Student: The target is an RNA-binding S4 domain-containing protein from a Saprospiraceae bacterium.

Target sequence: MIELSIQLSGQEYIELNKLLKLMNVVDSGGMANQMILDGEVKVNGNPAHEKRKKIRPGDVVAIGDHRIEVIAQDPEL

Starting antibody Fv, numbered sequentially along each chain: VH: QVQLKQSGPGLVQPSQSLSITCTVSGFSLTDYHVHWVRQSPGKGLEWLGVIYPEGYIVYNTPFTSRLSINKDNSKSQVFFKMNSLQSNDTAIYYCARAGGGGGHVLAYWGQGTLVTVSA VL: DILLTQSPVILSVSPGERVSFSCRASQSVSSYLHWYQQRTNGSPRLLIKYASTLADGIPSRFSGSGSGTDFTLSINSVESEDIADYYCQQSNPLALTFGAGTKLELK

Predicted complex (target, then binder):
Amino acid sequence: MIELSIQLSGQEYIELNKLLKLMNVVDSGGMANQMILDGEVKVNGNPAHEKRKKIRPGDVVAIGDHRIEVIAQDPEL
Amino acid sequence: QVQLKQSGPGLVQPSQSLSITCTVSGFSLTDYHVHWVRQSPGKGLEWLGVIYPEGYIVYNTPFTSRLSINKDNSKSQVFFKMNSLQSNDTAIYYCARAGGGGGHVLAYWGQGTLVTVSA
Amino acid sequence: DILLTQSPVILSVSPGERVSFSCRASQSVSSYLHWYQQRTNGSPRLLIKYASTLADGIPSRFSGSGSGTDFTLSINSVESEDIADYYCQQSNPLALTFGAGTKLELK
């Protein structure tokens, strides 16, 4: 189990396929899109099928051995 | 002539905060992501996190609750702040620029900032 | 987390000898394995990227090989300036992880 957090910096959301590419979980955006369409990615425990699904602070994305929590920018930290 | 220059060393008392500024030249922070890594005798090289051109930040989980990474693209500066330091946080802290193409190879490194947390 | 195990801990060689450094990953990292040199009081310096590609400005006596879980850094004729610690690092996937290093020293 590999756990990571991604913080958005003023953005309201990040698209699911972009998130997977940034984490280097896939080799390309095309591979990210295909894994989502195949139902291999879960958002908050539910399979996600929308390639550009908006992932917001508080959401948890699971793929393979990864668990990725999306968090909001914390101006105090 | 890619360079990453870090703010100077620090003696930090327990439970206090650490702040390091990494000032970059020879590239734009809108084009390359920057990593933070520390090196200590007990744990060796540890990855702390990365800030992307778009401003997304990924933290290594043990540090998520007390680490903040930010940047100012116009000033060519990346900011590192870590709270609640303890003696086992004594280390040399580095900023490093990734290679091009979105990969996470650490092609250029800052000179390092020695941080000593007093006992 | 992906564990990188470097062996041996210390390599003692005479100048001009060929030397090899081992790095083994706890799971496949494909070719996303990079090698760094760190001299005393210095920052890490990238030597080899993506298992086998020589970084800019690195002498051709350095080479890298391997894929998957088993990787090797080699120096075909050690020079005194090569005395340093050597680290491997994987970048597939995040979180990035490093080996504990191998120290190269002269006899």

Tutor: All structures and binding outcomes here are predictions, with no experimental measurements behind them.

Student: The heavy-chain swap H:G55L replaces a glycine that grazes the target's Gln7 and Ser9. Is it predicted to strengthen binding?

Tutor: Yes, likely, so it becomes the running best. H:Leu55 makes a backbone hydrogen bond to Ser9 (residues without H: or L: are always the target's), and H:Thr64 gains contact with Ser5. Replacing flexible glycine may steady CDR-H2.

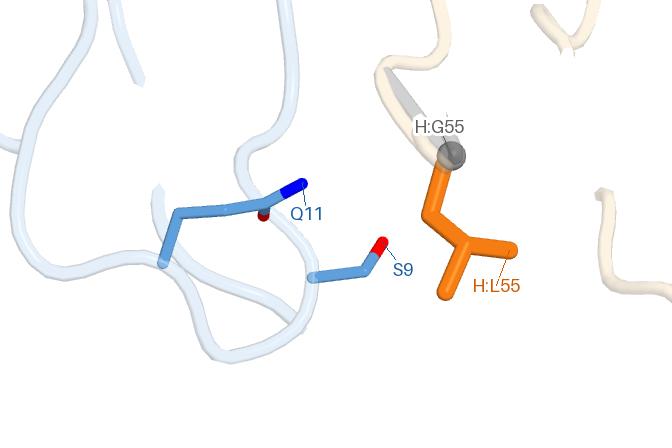
H:G55L near Ser9 and Gln11, with the old side chain gray, the new one orange and target residues blue. Only one of the repeated predictions is pictured each time, with dashes for its possible hydrogen bonds; the discussion ignores those that don't recur across predictions.

Student: In the light chain's CDR-L3, L:Pro93 rests against His66. Does L:P93L improve complementarity?

Tutor: No, predicted binding worsens. Leucine still meets His66, and L:Asn92 gains a bond to Asn24, but L:Leu94 loses its backbone pairing with Met23. Proline's rigid ring probably holds the loop in shape.

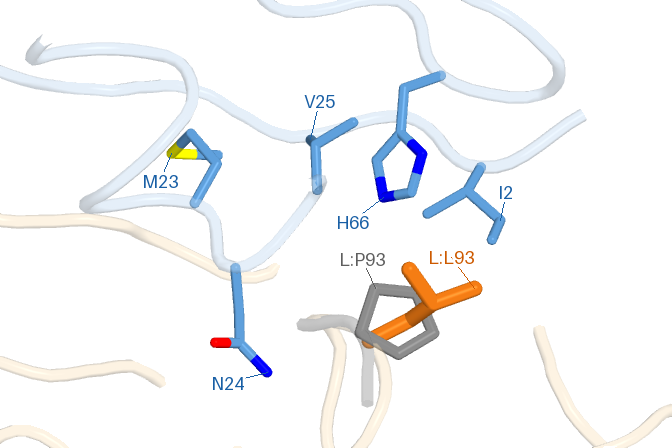
L:P93L near Met23, Asn24 and His66.

Student: H:Ile57 pairs backbones with Gln7 and packs against it. Is H:I57D + L:P93A, which also replaces that proline, expected to be a poorer binder than the running best?

Tutor: Yes, it is predicted to be far poorer. The complex cannot be placed reliably, so there are no contacts to interpret, and either swap could be responsible.

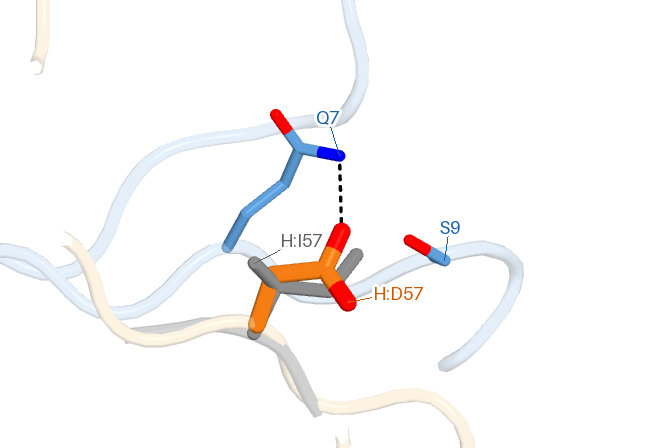
H:I57D near Gln7 and Ser9.

Student: H:Leu55 bonds to Ser9, while L:Gln27 only brushes Asp65. Is H:L55S + L:Q27K expected to strengthen binding?

Tutor: No, probably neutral, so the running best stays. Serine keeps the backbone bond, which needs no leucine side chain. L:Lys27 forms a salt bridge with Asp65, perhaps offset by contacts that H:Thr61 and H:Thr64 lose.

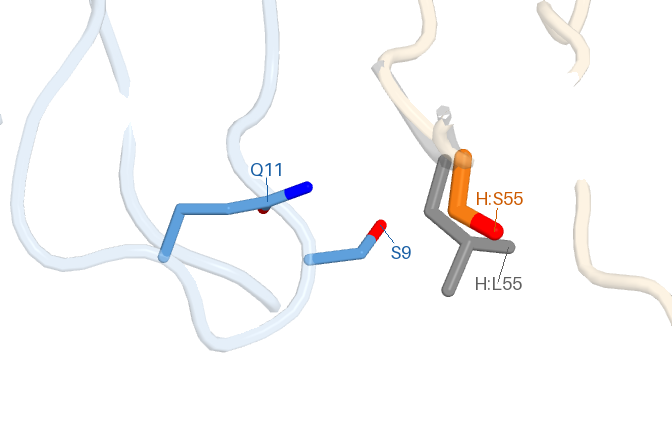
H:L55S near Ser9 and Gln11.

Student: H:Tyr56 nestles among Ile6, Leu8, Gln11, Ile14, Lys18 and Leu22, and L:Ser91 bonds through its backbone to Asn24. Does H:Y56W + L:S91N + L:P93I, again replacing the proline by His66, improve the fit?

Tutor: No, modelled binding worsens. Tryptophan reaches the same residues and isoleucine retains His66, but L:Asn91 loses the Asn24 bond. The L:Leu94 pairing with Met23 disappears again, suggesting that losing proline contributes.

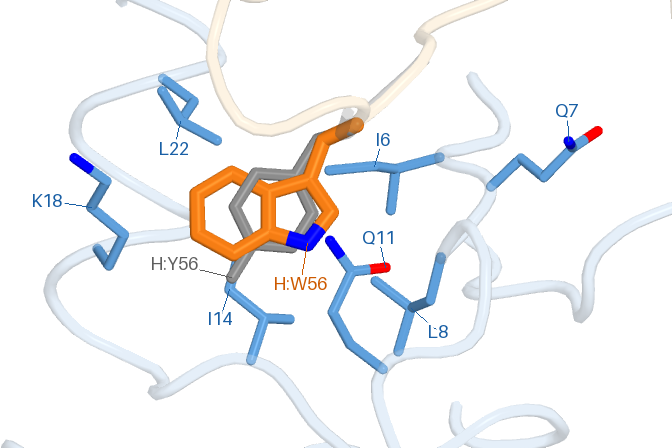
H:Y56W among Ile6, Leu8, Ile14 and Leu22.

Student: H:L55Q + H:Y56A changes the Ser9 contact and that same tyrosine. Is this mutant expected to bind more poorly?

Tutor: Yes, much more poorly in the prediction. Glutamine keeps a backbone bond to Ser9, but alanine reaches only Ile6, and H:Val58 and H:Thr61 lose contacts too. Emptying a largely hydrophobic patch is the likely cost, though the swaps are not separated.

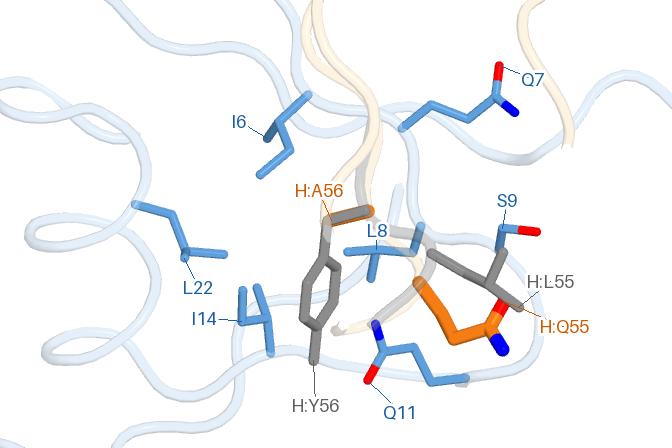
H:L55Q + H:Y56A near Ile6, Leu8, Ser9 and Leu22.

Student: H:I57V + L:S91D alters the residues whose backbones hold Gln7 and Asn24. Is this pair predicted to strengthen binding?

Tutor: Yes, it is, and both swaps carry forward. Both backbone bonds survive and L:Pro93 gains packing on Val25, although valine packs less against Gln7 and H:Thr64 loses its Ser5 bond. These contacts do not clearly explain the gain.

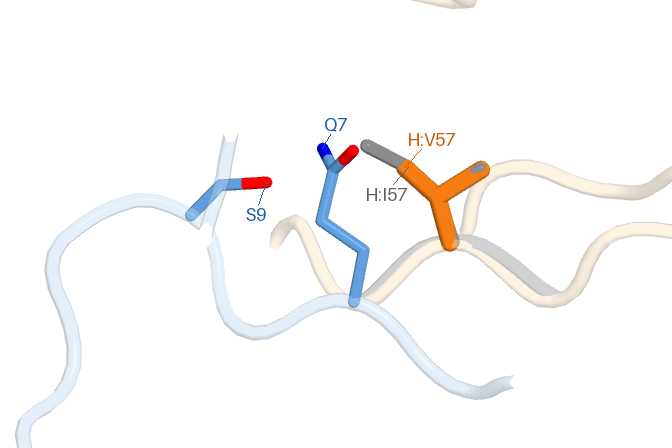
H:I57V near Gln7 and Ser9.

Student: H:Val58 lies against Leu4, Ile6 and Met23. H:Tyr59 pairs backbones with Ser5, and both hydrogen-bonds to and packs on Gln7. Does H:V58L + H:Y59V improve complementarity?

Tutor: No, computed binding falls sharply. Leucine loses Leu4, and valine keeps only the Ser5 pairing. New hydrogen bonds elsewhere apparently cannot compensate; short, nonpolar valine cannot serve Gln7 as tyrosine does.

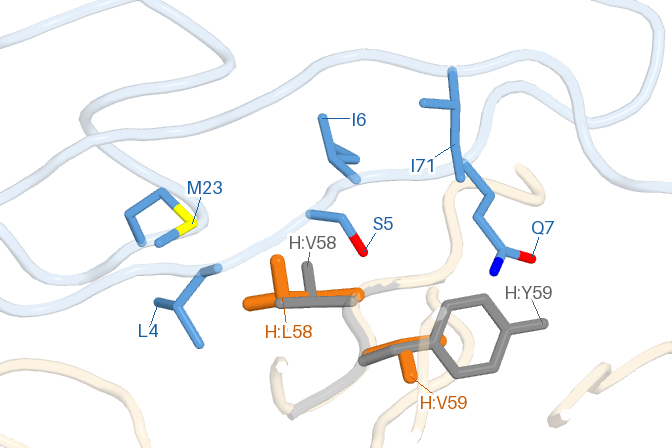
H:V58L + H:Y59V near Leu4, Ser5, Gln7 and Met23.

Student: H:Tyr52 packs on Leu22 and bonds to its backbone. Is H:Y52E + H:Y59Q, which also changes the tyrosine beside Gln7, modelled as a poorer binder?

Tutor: Yes, far poorer by prediction. H:Glu52 still touches Leu22 and trades its hydrogen bond for a salt bridge with Lys18. H:Gln59 keeps both hydrogen bonds but loses the packing. Polar contacts seem a poor substitute for two aromatic rings.

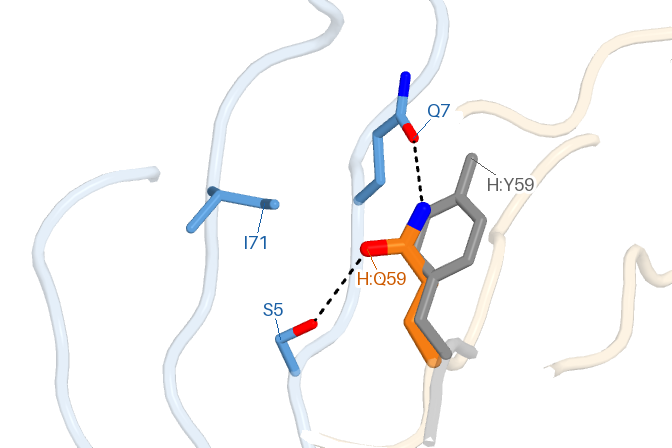
H:Y59Q near Ser5, Gln7 and Ile71.

Student: L:Tyr32 hydrogen-bonds to Asp27, and L:Asn92 skims Asn24. Is H:Y59L + L:Y32I + L:N92I, again replacing Gln7's tyrosine partner, expected to strengthen binding?

Tutor: No, it probably weakens it greatly. H:Leu59 loses Gln7, L:Ile32 has no lasting contact, and L:Ile92 merely packs against charged Asp27. These greasy side chains cannot supply the hydrogen bonds that both sites seem to favor.

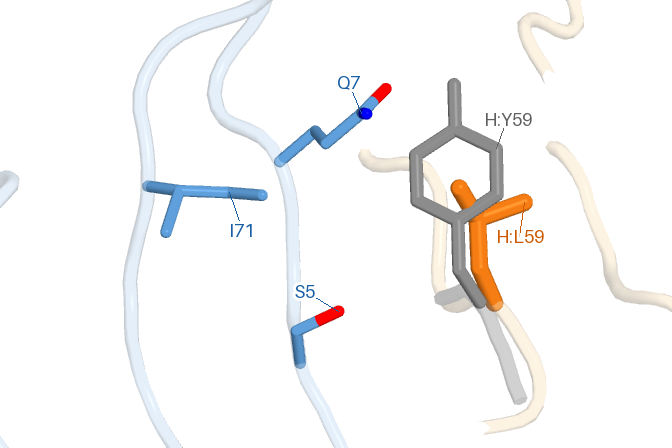
H:Y59L near Ser5, Gln7 and Ile71.

Student: H:V58N + H:Y59F + L:Q27H changes the valine against Leu4, Ile6 and Met23, the tyrosine along Ser5 and Gln7, and the glutamine near Asp65. Does the fit improve?

Tutor: No, predicted binding is much worse. H:Asn58 bonds to Ser5's backbone and keeps Met23 but loses Leu4 and Ile6. H:Phe59 packs on Gln7 and Ile71 without either hydrogen bond, and L:His27 finds no stable partner. Disturbed strand pairing may be the problem.

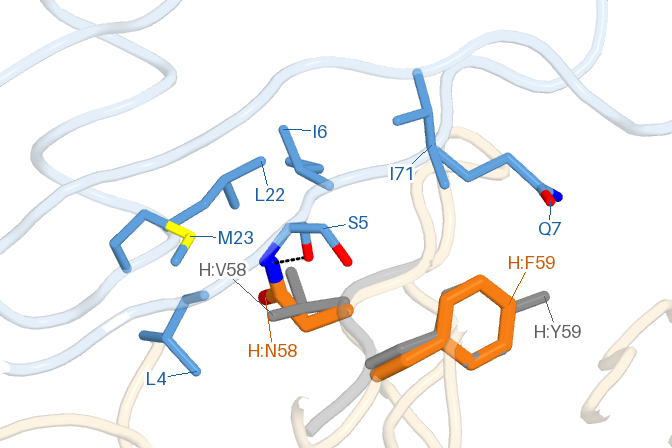
H:V58N + H:Y59F near Ser5, Gln7, Met23 and Ile71.

Student: H:Y59K + L:Y32P replaces the tyrosines contacting Gln7 and Asp27. Is it predicted to be a poorer binder?

Tutor: Yes, it is expected to be poorer. Lysine keeps the Ser5 and Gln7 bonds without the packing. Proline loses Asp27, which L:Asn92 picks up, and H:Asn70 loses a bond to Gln73. The missing rings may matter, but neither swap is isolated.

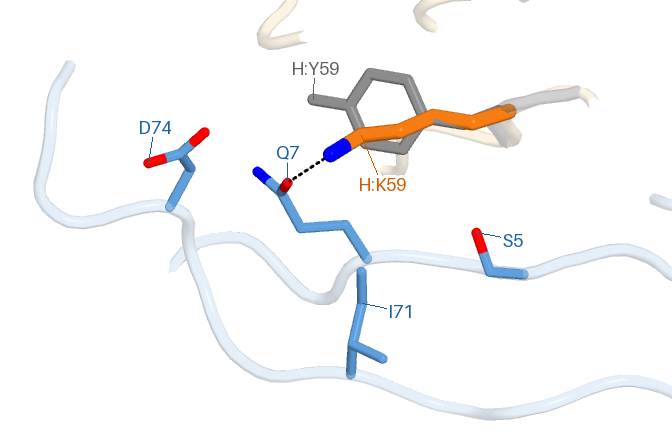
H:Y59K near Ser5, Gln7 and Ile71.

Student: L:Asp91 holds Asn24 through its backbone. Is L:D91H expected to strengthen binding?

Tutor: No, probably neutral, so aspartate stays. Histidine keeps that bond and adds another to Asn24, with no clear benefit. A negative charge therefore seems unnecessary here.

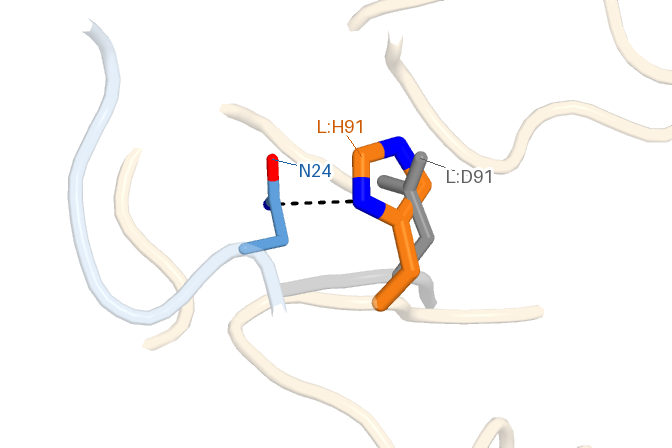
L:D91H beside Asn24.

Student: H:Val58 contacts Leu4, Ile6 and Met23, while L:Ala95 only grazes Ile2 and Leu4. Does H:V58A + L:A95L improve complementarity?

Tutor: Yes, modelled binding improves, making this the running best. Alanine scarcely touches the target, L:Leu95 has no firm contact, and H:Tyr56 loses Ile6. However, L:Leu94 now packs on Leu4, H:Thr64 bonds to Ser5, and L:Asp91 adds a bond to Asn24. The pair may let neighbors settle better.

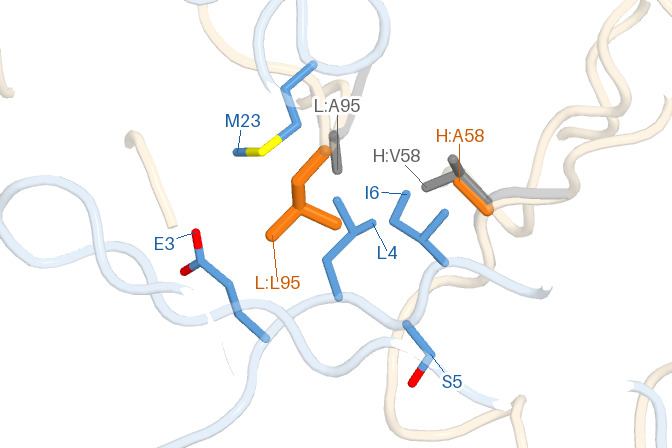
H:V58A + L:A95L near Leu4, Ile6 and Met23.

Student: L:Pro93 now touches both Val25 and His66. Is L:P93D expected to be a poorer binder?

Tutor: Yes, far poorer in the prediction. Aspartate keeps only His66. L:Leu94 loses Leu4, L:Asp91 loses its extra Asn24 bond, and H:His104 loses a bond to Leu22's backbone. Such scattered losses again suggest that proline organizes the loop.

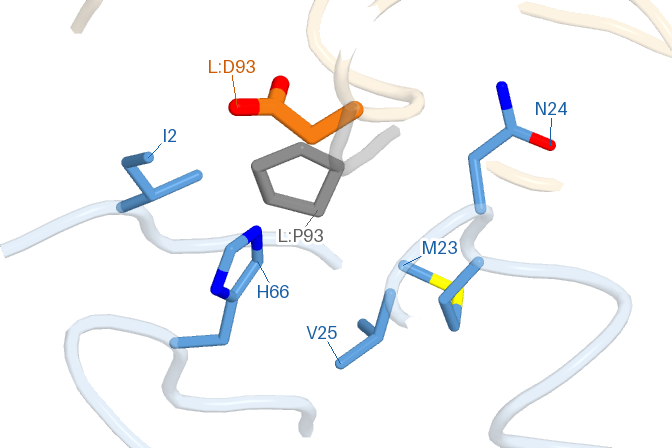
L:P93D near Asn24, Val25 and His66.

Student: H:Val57 pairs with Gln7, and L:Asn92 lightly touches Asn24 and Val25. Is H:V57I + L:N92R + L:P93V, also replacing the proline against Val25 and His66, predicted to strengthen binding?

Tutor: No, it probably weakens it substantially. Isoleucine regains Gln7 packing and arginine bonds to Asn24's backbone, but L:Val93 loses Val25, and the same H:His104 and L:Asp91 bonds vanish. The resemblance to L:P93D makes proline loss the main suspect.

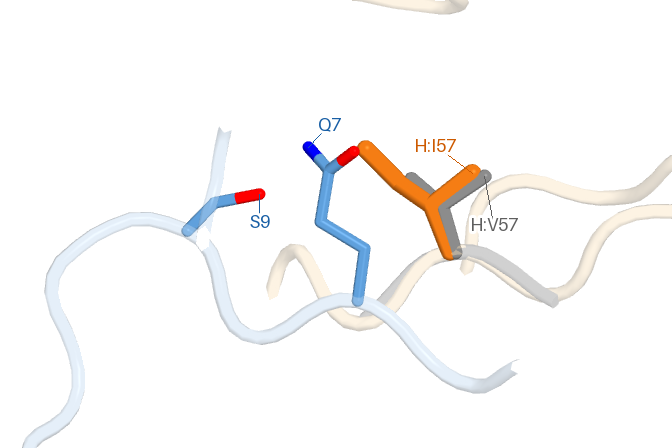
H:V57I near Gln7 and Ser9.

Student: H:Tyr52 holds Leu22, H:Glu54 bonds to Gln11 and forms a salt bridge with Lys18, and L:Tyr32 bonds to Asp27. Does H:Y52F + H:E54D + L:Y32K improve the fit?

Tutor: Yes, predicted binding improves, and all three are kept. Phenylalanine retains Leu22 packing without the hydrogen bond, and aspartate preserves both of glutamate's contacts. L:Lys32 forms a salt bridge with Asp27 and both bonds to and packs on Asn24. Those additions plausibly explain the gain, though no mutant tests lysine alone.

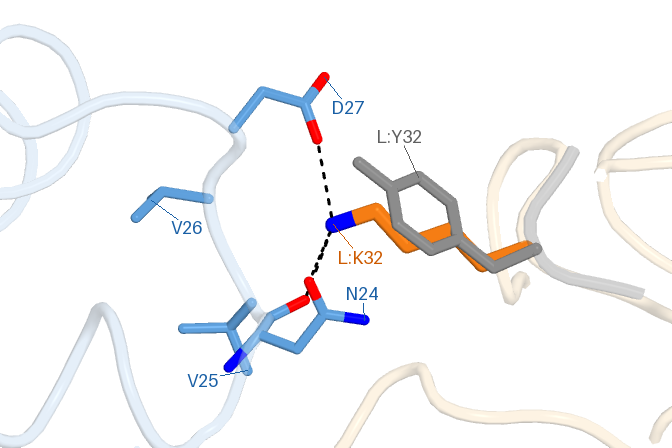
L:Y32K near Asn24, Val25, Val26 and Asp27.

Student: Which design is best overall?

Tutor: That last mutant, which has a confidently modelled interface and is predicted to bind far better than the start. It carries H:Y52F + H:E54D + H:G55L + H:I57V + H:V58A + L:Y32K + L:S91D + L:A95L.

Final sequence: VH: QVQLKQSGPGLVQPSQSLSITCTVSGFSLTDYHVHWVRQSPGKGLEWLGVIFPDLYVAYNTPFTSRLSINKDNSKSQVFFKMNSLQSNDTAIYYCARAGGGGGHVLAYWGQGTLVTVSA VL: DILLTQSPVILSVSPGERVSFSCRASQSVSSKLHWYQQRTNGSPRLLIKYASTLADGIPSRFSGSGSGTDFTLSINSVESEDIADYYCQQDNPLLLTFGAGTKLELK

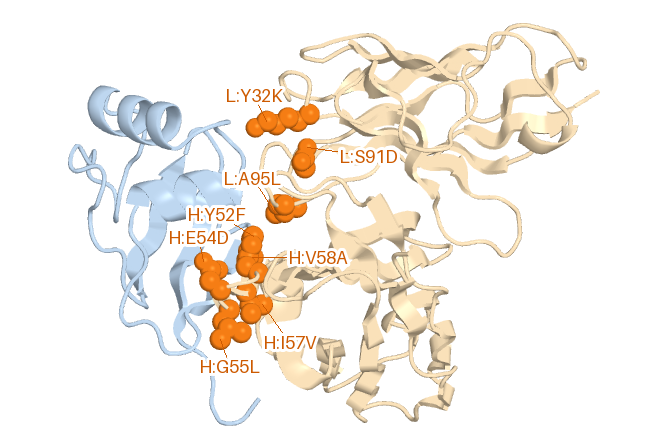
The final complex, with the target pale blue, the binder pale orange and side chains that differ from the start as orange spheres.

Student: What does this target want from a binder?

Tutor: The predictions favor CDR-H2 pairing backbones with the strand at Ser5 and Gln7, using valine at H:57, a small residue at H:58 and tyrosine at H:59. They favor aromatic rings at H:52 and H:56 against the hydrophobic patch around Leu22, and an acid at H:54 facing Lys18. Leucine or serine appears acceptable at H:55.

In the light chain, they favor lysine at L:32 for Asn24 and Asp27, aspartate or histidine at L:91, and leucines at L:94 and L:95 against Leu4, supported by proline at L:93.

They disfavor replacing that proline, shrinking H:Tyr56 or putting nonpolar residues at L:32. Every mutant lacking H:Tyr59 also fares worse, though always alongside other swaps. Above all, they discourage giving up packing or backbone pairing just to add a polar contact.